Side-chain replacements in a minibinder against 2-C-methyl-D-erythritol 2,4-cyclodiphosphate synthase

The target was bacterial 2-C-methyl-D-erythritol 2,4-cyclodiphosphate synthase.

Target sequence: MLVGIGFDIHRHSQEDALYLGGLKIDGPGFEAHSDGDILLHTLCDALLGALSKKDLGHYFPSNSETPKKISSVEMLEEVLRIIDYKKYIVNNIDIIVISQVINVANIRTELVENLGILLNIDTSKINIKGKTTDNIGTIGSKEASACQTIISLSHA

Starting minibinder sequence: DARREYRFLRKQFKAFTRLGKRFQKRGPDKREAKQFKRAFKKQERRYRRFIRKYGKARKYLRRVKKYYKKALYYYKLYKKQ

This is the structural model for those sequences.
Amino acid sequence: MLVGIGFDIHRHSQEDALYLGGLKIDGPGFEAHSDGDILLHTLCDALLGALSKKDLGHYFPSNSETPKKISSVEMLEEVLRIIDYKKYIVNNIDIIVISQVINVANIRTELVENLGILLNIDTSKINIKGKTTDNIGTIGSKEASACQTIISLSHA
Amino acid sequence: DARREYRFLRKQFKAFTRLGKRFQKRGPDKREAKQFKRAFKKQERRYRRFIRKYGKARKYLRRVKKYYKKALYYYKLYKKQ
Repeated sequence: MLVGIGFDIHRHSQEDALYLGGLKIDGPGFEAHSDGDILLHTLCDALLGALSKKDLGHYFPSNSETPKKISSVEMLEEVLRIIDYKKYIVNNIDIIVISQVINVANIRTELVENLGILLNIDTSKINIKGKTTDNIGTIGSKEASACQTIISLSHA
Repeated sequence: DARREYRFLRKQFKAFTRLGKRFQKRGPDKREAKQFKRAFKKQERRYRRFIRKYGKARKYLRRVKKYYKKALYYYKLYKKQ
């Protein structure tokens, strides 16, 4: 059994569309070189971490060598290729979205279904939770949102 | 086994249909459409492998084809996005 964890935090931007788990949702987006999808970024880091690979920033540096707005879904697709994903079985995925802006409960079913499609796995293996920070700090002031993902893998 | 793969394919095509309806309601988005198209083609390949492997077990074919056709409608609607 292999376990990986990912964490990501991004500043919100009023001028960008909000993407989470590959879905466009209502609210202010993220200030990022990509679409800033914190859920997909943490999923990528969890996958890479479970296999003792380098982190997402190694494979997608925020310099001129990443020249266009690659979507976070495209990053995920490349991570799945890097790890040779077909050789593994996902045991489960657990996700926490920490935000005063994003209400995960309203979109949980859609998120879980989209992630199941992206990962080609049964949605029963995916859990998503939402938390606030009681208006404390940069997340509490709605400046940023964070996400954390844990994934468990077995060899196929 | 055929039963497990049938249940997975049915669930996945239902999800594609539900997401397709969501995208239609909310209006088109290039990133969502691109992801939907790529994911559907991958799922379609898995569906075709299922047919090749279990094609003689016709009871599952008719049921999964129904859900495939519903999802295919939304794939065709958004493949031009």

All structures were computer models, and the effects on binding were predicted from them rather than measured.

The first design introduced F23L and E32K into the binder, and predicted binding became far looser. Binder Phe23 had rested on target Leu23, while Glu32 lay against target Leu23 and Lys24 and hydrogen-bonded to the Lys24 backbone. The variant could not be placed reliably, so its contacts were unknown. A positive charge beside target Lys24 and the loss of an aromatic ring were both plausible causes.

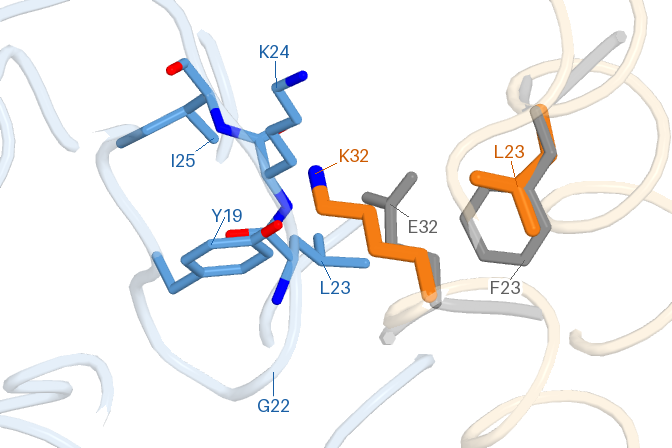
E32K and F23L laid onto the earlier pose near target Tyr19, Leu23 and Lys24, with old side chains gray, new ones orange and target residues blue. Only one of the repeated predictions is pictured each time, with dashes for its possible hydrogen bonds; a bond that most other predictions lack is treated as absent in the text.

Against the parent sequence, still the starting one, the design with R26V and A39Q lost on predicted affinity. Valine gave up the salt bridge from binder Arg26 to target Asp26 and the hydrogen bond to the Lys24 backbone. Binder Ala39 had only grazed target Ile117, whereas glutamine packed against Ile117 and Leu118 and hydrogen-bonded to Glu77. These gains apparently did not cover the losses, which extended to packing by binder Leu19, Arg22 and Phe23.

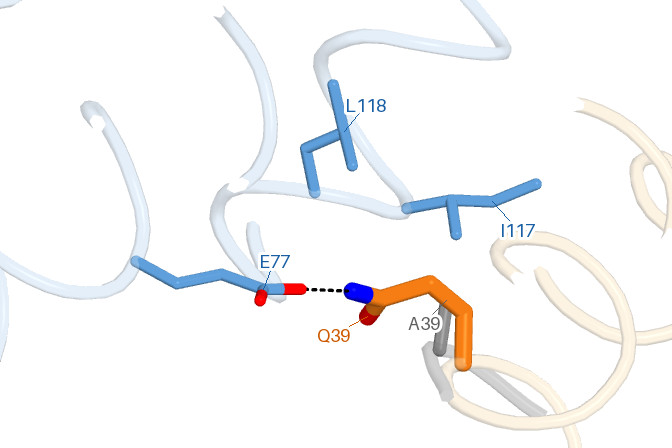
A39Q beside target Glu77, Ile117 and Leu118.

Under F16L and R26A, the modelled interface became weaker. Leucine kept the contact that binder Phe16 had made with target Ile117, but alanine could not replace Arg26 at target Lys24 and Asp26. Binder Leu19 and Phe23 again lost packing, and Asp29 lost its hydrogen bond to target Tyr19. Arg26 may have steadied this end of the starting interface, although it was never replaced alone.

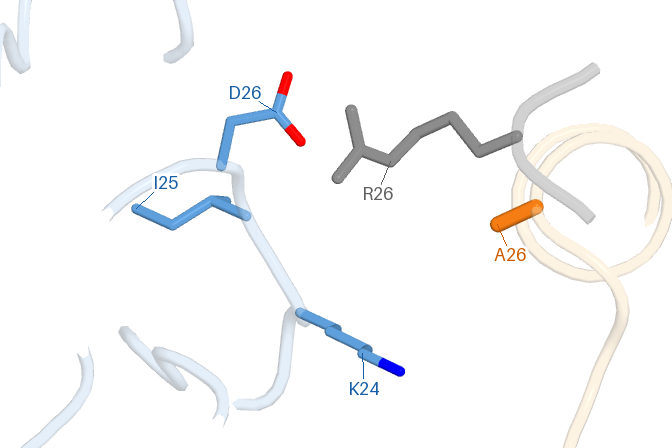
R26A beside target Lys24, Ile25 and Asp26.

Compared with the parent sequence, the binder carrying K34R and R46L showed a loss of predicted affinity. Binder position 34 kept its salt bridge to target Glu74. Leucine at 46, having no polar group on its side chain, dropped the arginine's hydrogen bond to target Asn120 and scarcely reached that residue. This may have been the cost, along with reduced packing by binder Phe8, Ala15 and Leu19 on the first helix.

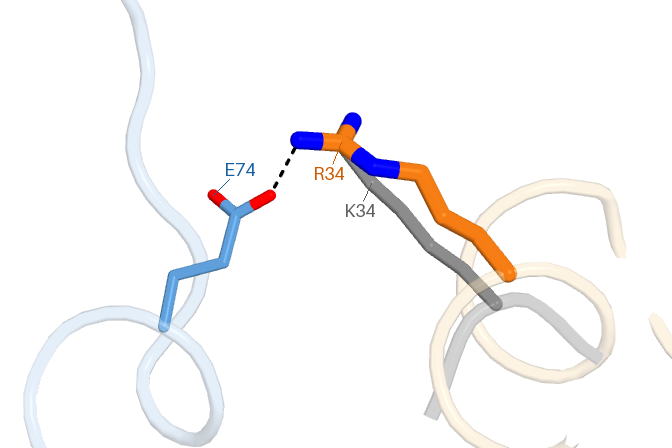
K34R beside target Glu74.

When A15L and Q43K were introduced, the prediction was tighter binding. On the binder's first helix, Leu15 kept the alanine's contacts with target Glu113 and Ile117 and extended to Gly116 and Thr123. On the second, Gln43 had only brushed target Asn120, while lysine hydrogen-bonded to it and to the Ile117 backbone. Binder Lys42 also gained a salt bridge to target Glu77. Fuller packing, the longer reach of a hydrogen-bond donor, or both could have been responsible. This design became the parent sequence.

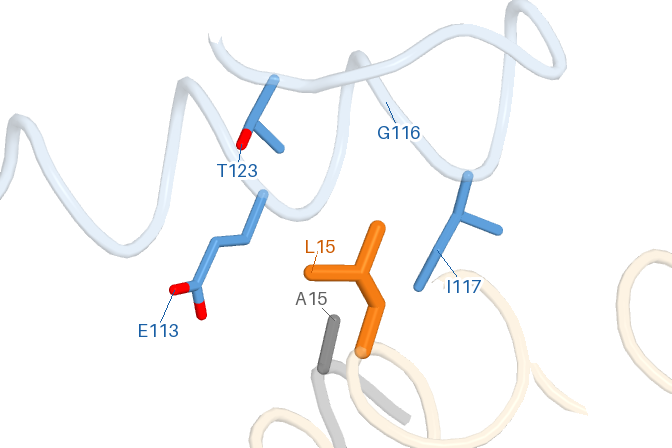
A15L among target Glu113, Gly116, Ile117 and Thr123.

Against the new parent sequence, the L19Q and Q35T design roughly tied on predicted affinity. Binder Leu19 had been only marginally engaged, and glutamine there found a hydrogen bond to target Glu110. Binder Gln35 by now packed only against target Val73, which threonine did too. The added polar contact brought no evident net benefit, and neither replacement was kept.

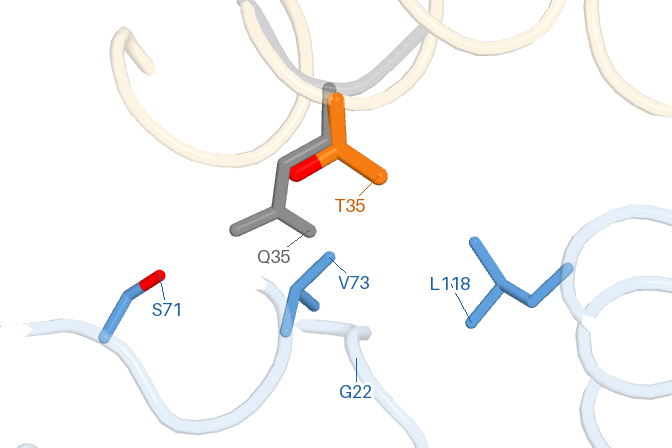
Q35T near target Gly22, Ser71, Val73 and Leu118.

With F8M and R22K, the interface was predicted to weaken. Binder Met8 lay against target Asn120, as the phenylalanine had, and also reached Ile121. Binder Lys22 preserved the arginine's packing against target Glu110 and its salt bridge, which in this parent went to Glu113. The contacts did not explain the decline.

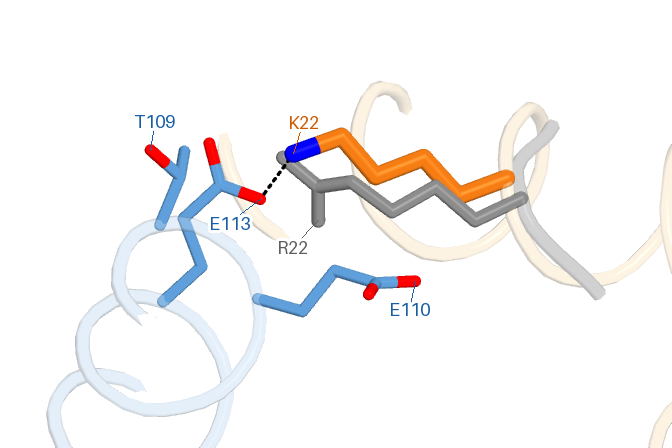
R22K beside target Thr109, Glu110 and Glu113.

Relative to the parent sequence, the binder carrying K11N and Q35M showed a gain in predicted affinity. Asparagine surrendered the salt bridge between binder Lys11 and target Asp122. Methionine, however, spread from target Val73 across Gly22, Asn114 and Leu118, and binder Leu19 settled onto target Ile117. A flexible, nonpolar side chain probably suited this partly hydrophobic patch, though its effect was not isolated. Both replacements were carried into the parent sequence.

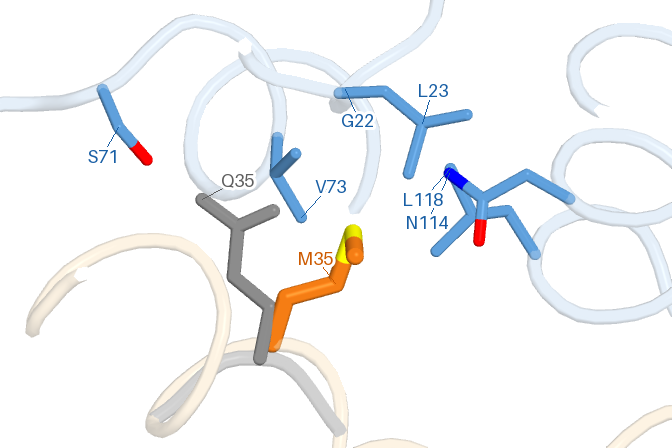
Q35M among target Gly22, Val73, Asn114 and Leu118.

Introducing M35T and Y68K gave looser predicted binding. The short threonine held on to target Val73 but no longer reached Gly22, Asn114 or Leu118. Binder position 68, on the third helix, made no lasting contact with the target as either residue. The lost packing was the visible candidate, but an effect of Y68K on the binder's own fold could not be excluded.

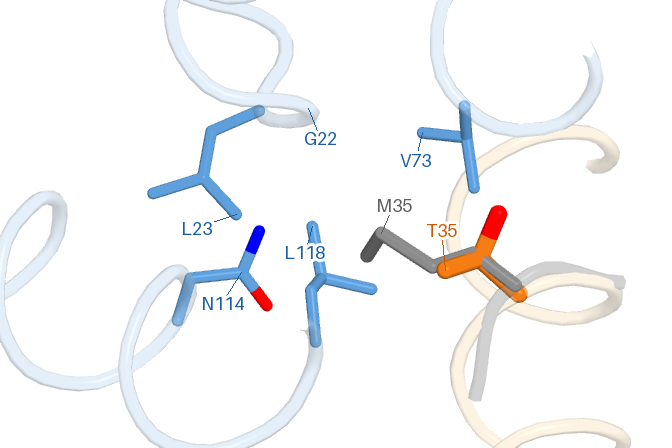
M35T among target Gly22, Val73, Asn114 and Leu118.

Set against the parent sequence, the F8N and A39Q design lost on computed affinity. Binder position 8 traded aromatic packing on target Asn120 for a hydrogen bond to it, and Gln39 again reached target Glu77, Ile117 and Leu118. Meanwhile binder Phe16 came off target Ile117. The new hydrogen bonds may have been poor compensation for the packing, since polar groups must shed water to form them.

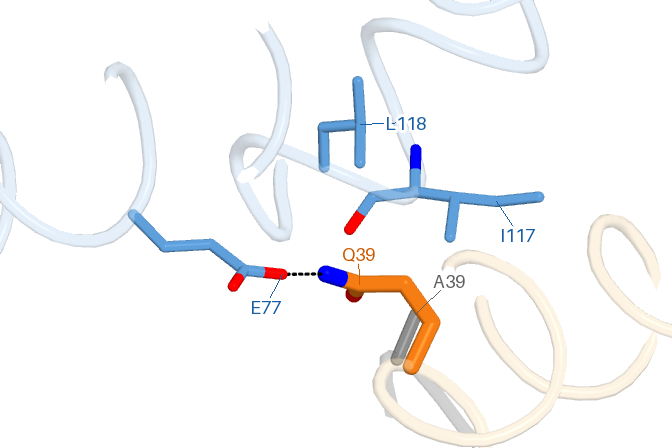
A39Q with target Glu77, Ile117 and Leu118.

Under R18I and A39Q, the computed interface grew weaker. Binder Arg18 had lain along target Glu113 and formed a salt bridge with it, whereas the shorter, uncharged isoleucine hardly met it. Binder Gln39 made its usual contacts, and Leu19 lost its hold on target Ile117. The missing charge pair was a likely contributor.

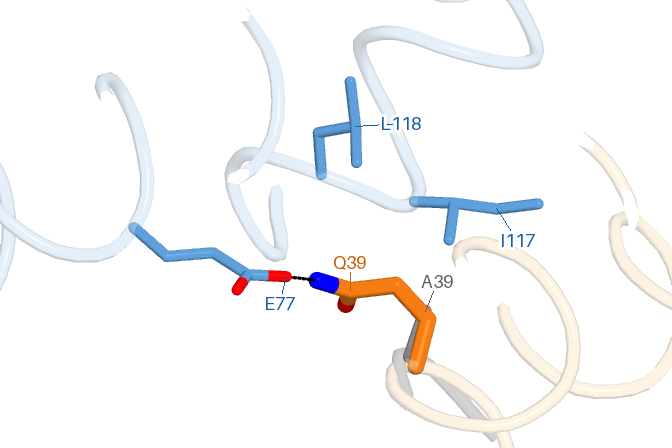
A39Q next to target Glu77, Ile117 and Leu118.

In comparison to the parent sequence, the binder carrying M35T and A39Q showed essentially no change in predicted affinity. Binder Thr35 again retreated to target Val73, while Gln39 hydrogen-bonded to target Glu77 and covered Ile117 and Leu118. Each replacement had appeared in designs that fared worse, so context seemed to matter. Positions 35 and 39 sit a helical turn apart, and glutamine may have taken over the Leu118 surface that methionine vacated. The parent sequence was retained.

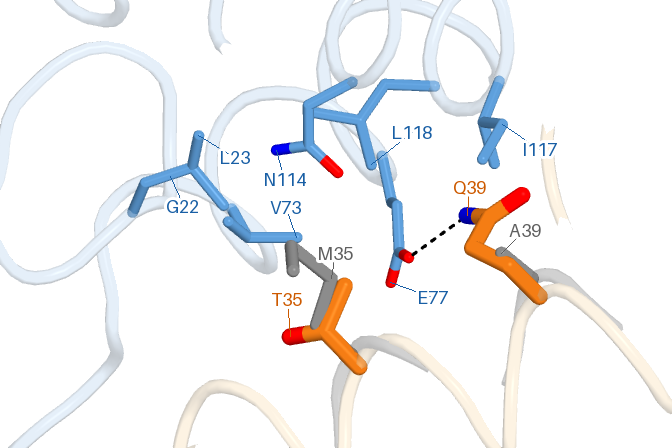
M35T and A39Q facing target Val73, Glu77, Ile117 and Leu118.

With R46F and Y47L introduced, predicted binding held about steady. Neither binder residue, both on the second helix, had a persistent target contact in this parent. Phe46 gained packing against target Asn120, and Leu47 stayed out of the interface. The extra contact apparently added little, and the pair was not carried forward.

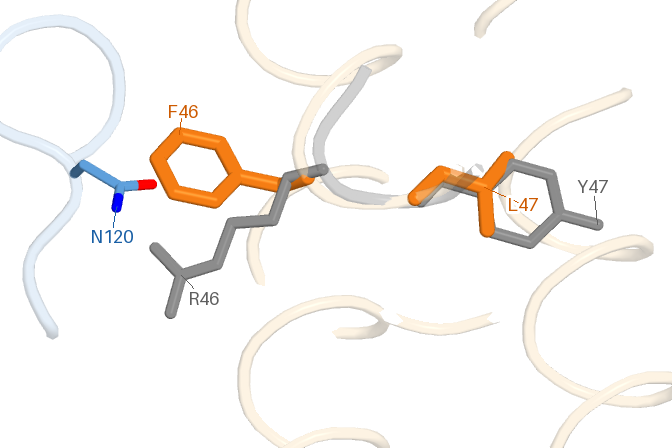
R46F and Y47L shown with target Asn120.

Against the parent sequence, the D29Y and K34N design lost heavily on predicted affinity. Asp29, in the binder's loop between the first two helices, had hydrogen-bonded to and packed against target Tyr19, and binder Lys34 had paired with target Glu74. No trustworthy bound arrangement emerged for the variant. A bulky ring in the loop, the loss of the positive charge, or both may have unseated the binder.

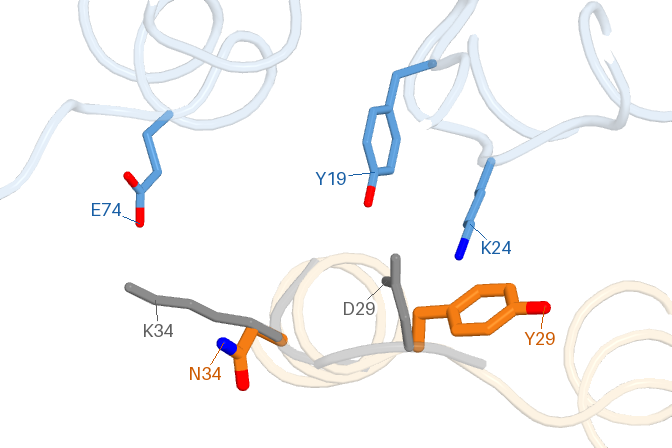
D29Y and K34N shown with target Tyr19, Lys24 and Glu74.

Under Q12W and L15Y, the interface was predicted to become far weaker. Binder Gln12 had hydrogen-bonded to the backbone of target Gly116, and Leu15 had fitted against target Glu113, Ile117 and Thr123. The variant docked differently, with its Trp12 on target Val73 and Glu77. Its Tyr15 lay on target Val73, Asn114 and Leu118 and hydrogen-bonded to the Gly22 backbone, taking the patch that binder Met35 had occupied. The original arrangement probably could not accommodate both large rings.

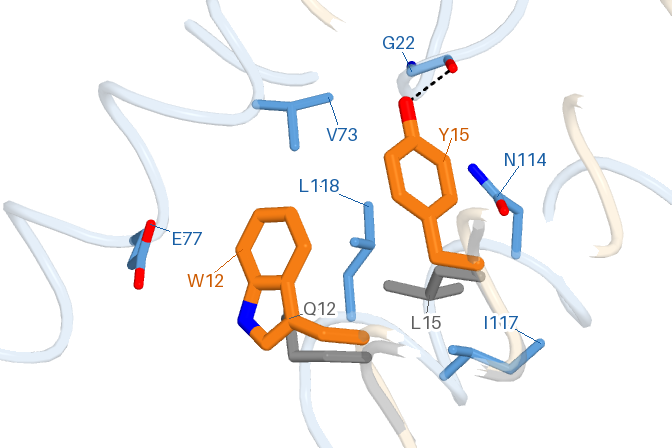
Q12W and L15Y, with the old binder laid onto the new pose, near target Gly22, Val73, Glu77, Asn114 and Leu118.

Compared with the parent sequence, the binder carrying R31N and K43H showed lower predicted affinity. Binder Asn31 stayed on target Tyr19 and hydrogen-bonded to it, but lost the arginine's salt bridge to Asp35 and its contact with Ser71. Binder His43 kept a hydrogen bond to target Asn120 but merely packed against Ile117, no longer bonding to its backbone. Length and positive charge may have mattered at either position.

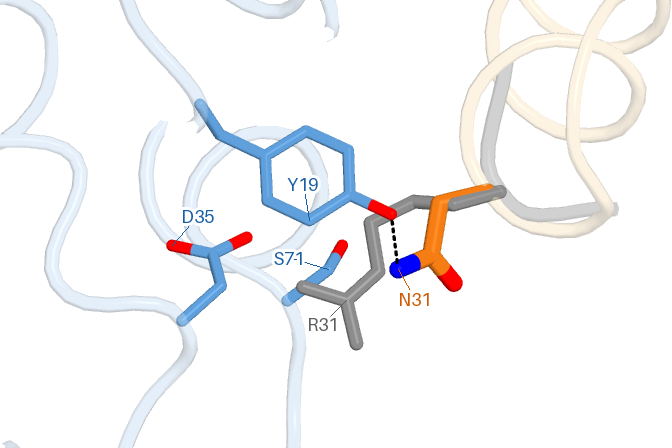
R31N beside target Tyr19, Asp35 and Ser71.

The best design overall carried K11N, L15 in place of alanine (A15L), Q35M and Q43K. It was predicted to bind far better than the start, and its interface was modelled with confidence.

Its sequence: DARREYRFLRNQFKLFTRLGKRFQKRGPDKREAKMFKRAFKKKERRYRRFIRKYGKARKYLRRVKKYYKKALYYYKLYKKQ

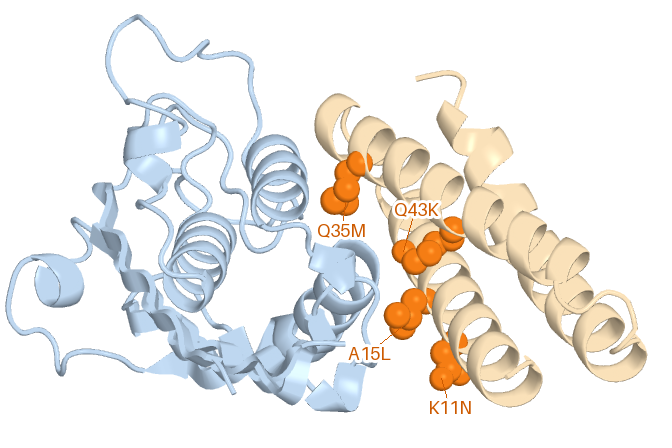
The whole final complex, with the target pale blue, the binder pale orange and the side chains that differ from the start as orange spheres.

The predictions favored a binder that covered the target surface around Val73, Ile117 and Leu118 with nonpolar side chains. In the best design, binder Leu15, Phe16 and Leu19 gathered on target Ile117, and a long, flexible Met35 spanned target Gly22, Val73, Asn114 and Leu118. Binder Phe8 and Phe23 packed at the flanks, on target Asn120 and Leu23.

Around that center, the favored binder offered long, positive side chains to the target's acidic residues: Arg18 and Arg22 to target Glu113, Arg31 to target Asp35, Lys34 to target Glu74 and Arg38 to target Glu77. Hydrogen bonds ran from binder Lys43 to target Ile117 and Asn120, from Gln12 to target Gly116, from Asp29 to target Tyr19 and from Glu32 to target Lys24. The salt bridge from binder position 11 could be spared.

Because replacements came in pairs, the role of each position remained an inference. The predictions ran most strongly against large aromatics at binder positions 12 and 15 together, and against the pairs that removed the binder's acidic Asp29 or Glu32. Extra contacts from Gln19, Gln39 or Phe46 never came with a net gain, so the predictions favored extending the central packing while keeping most of the surrounding polar contacts in place.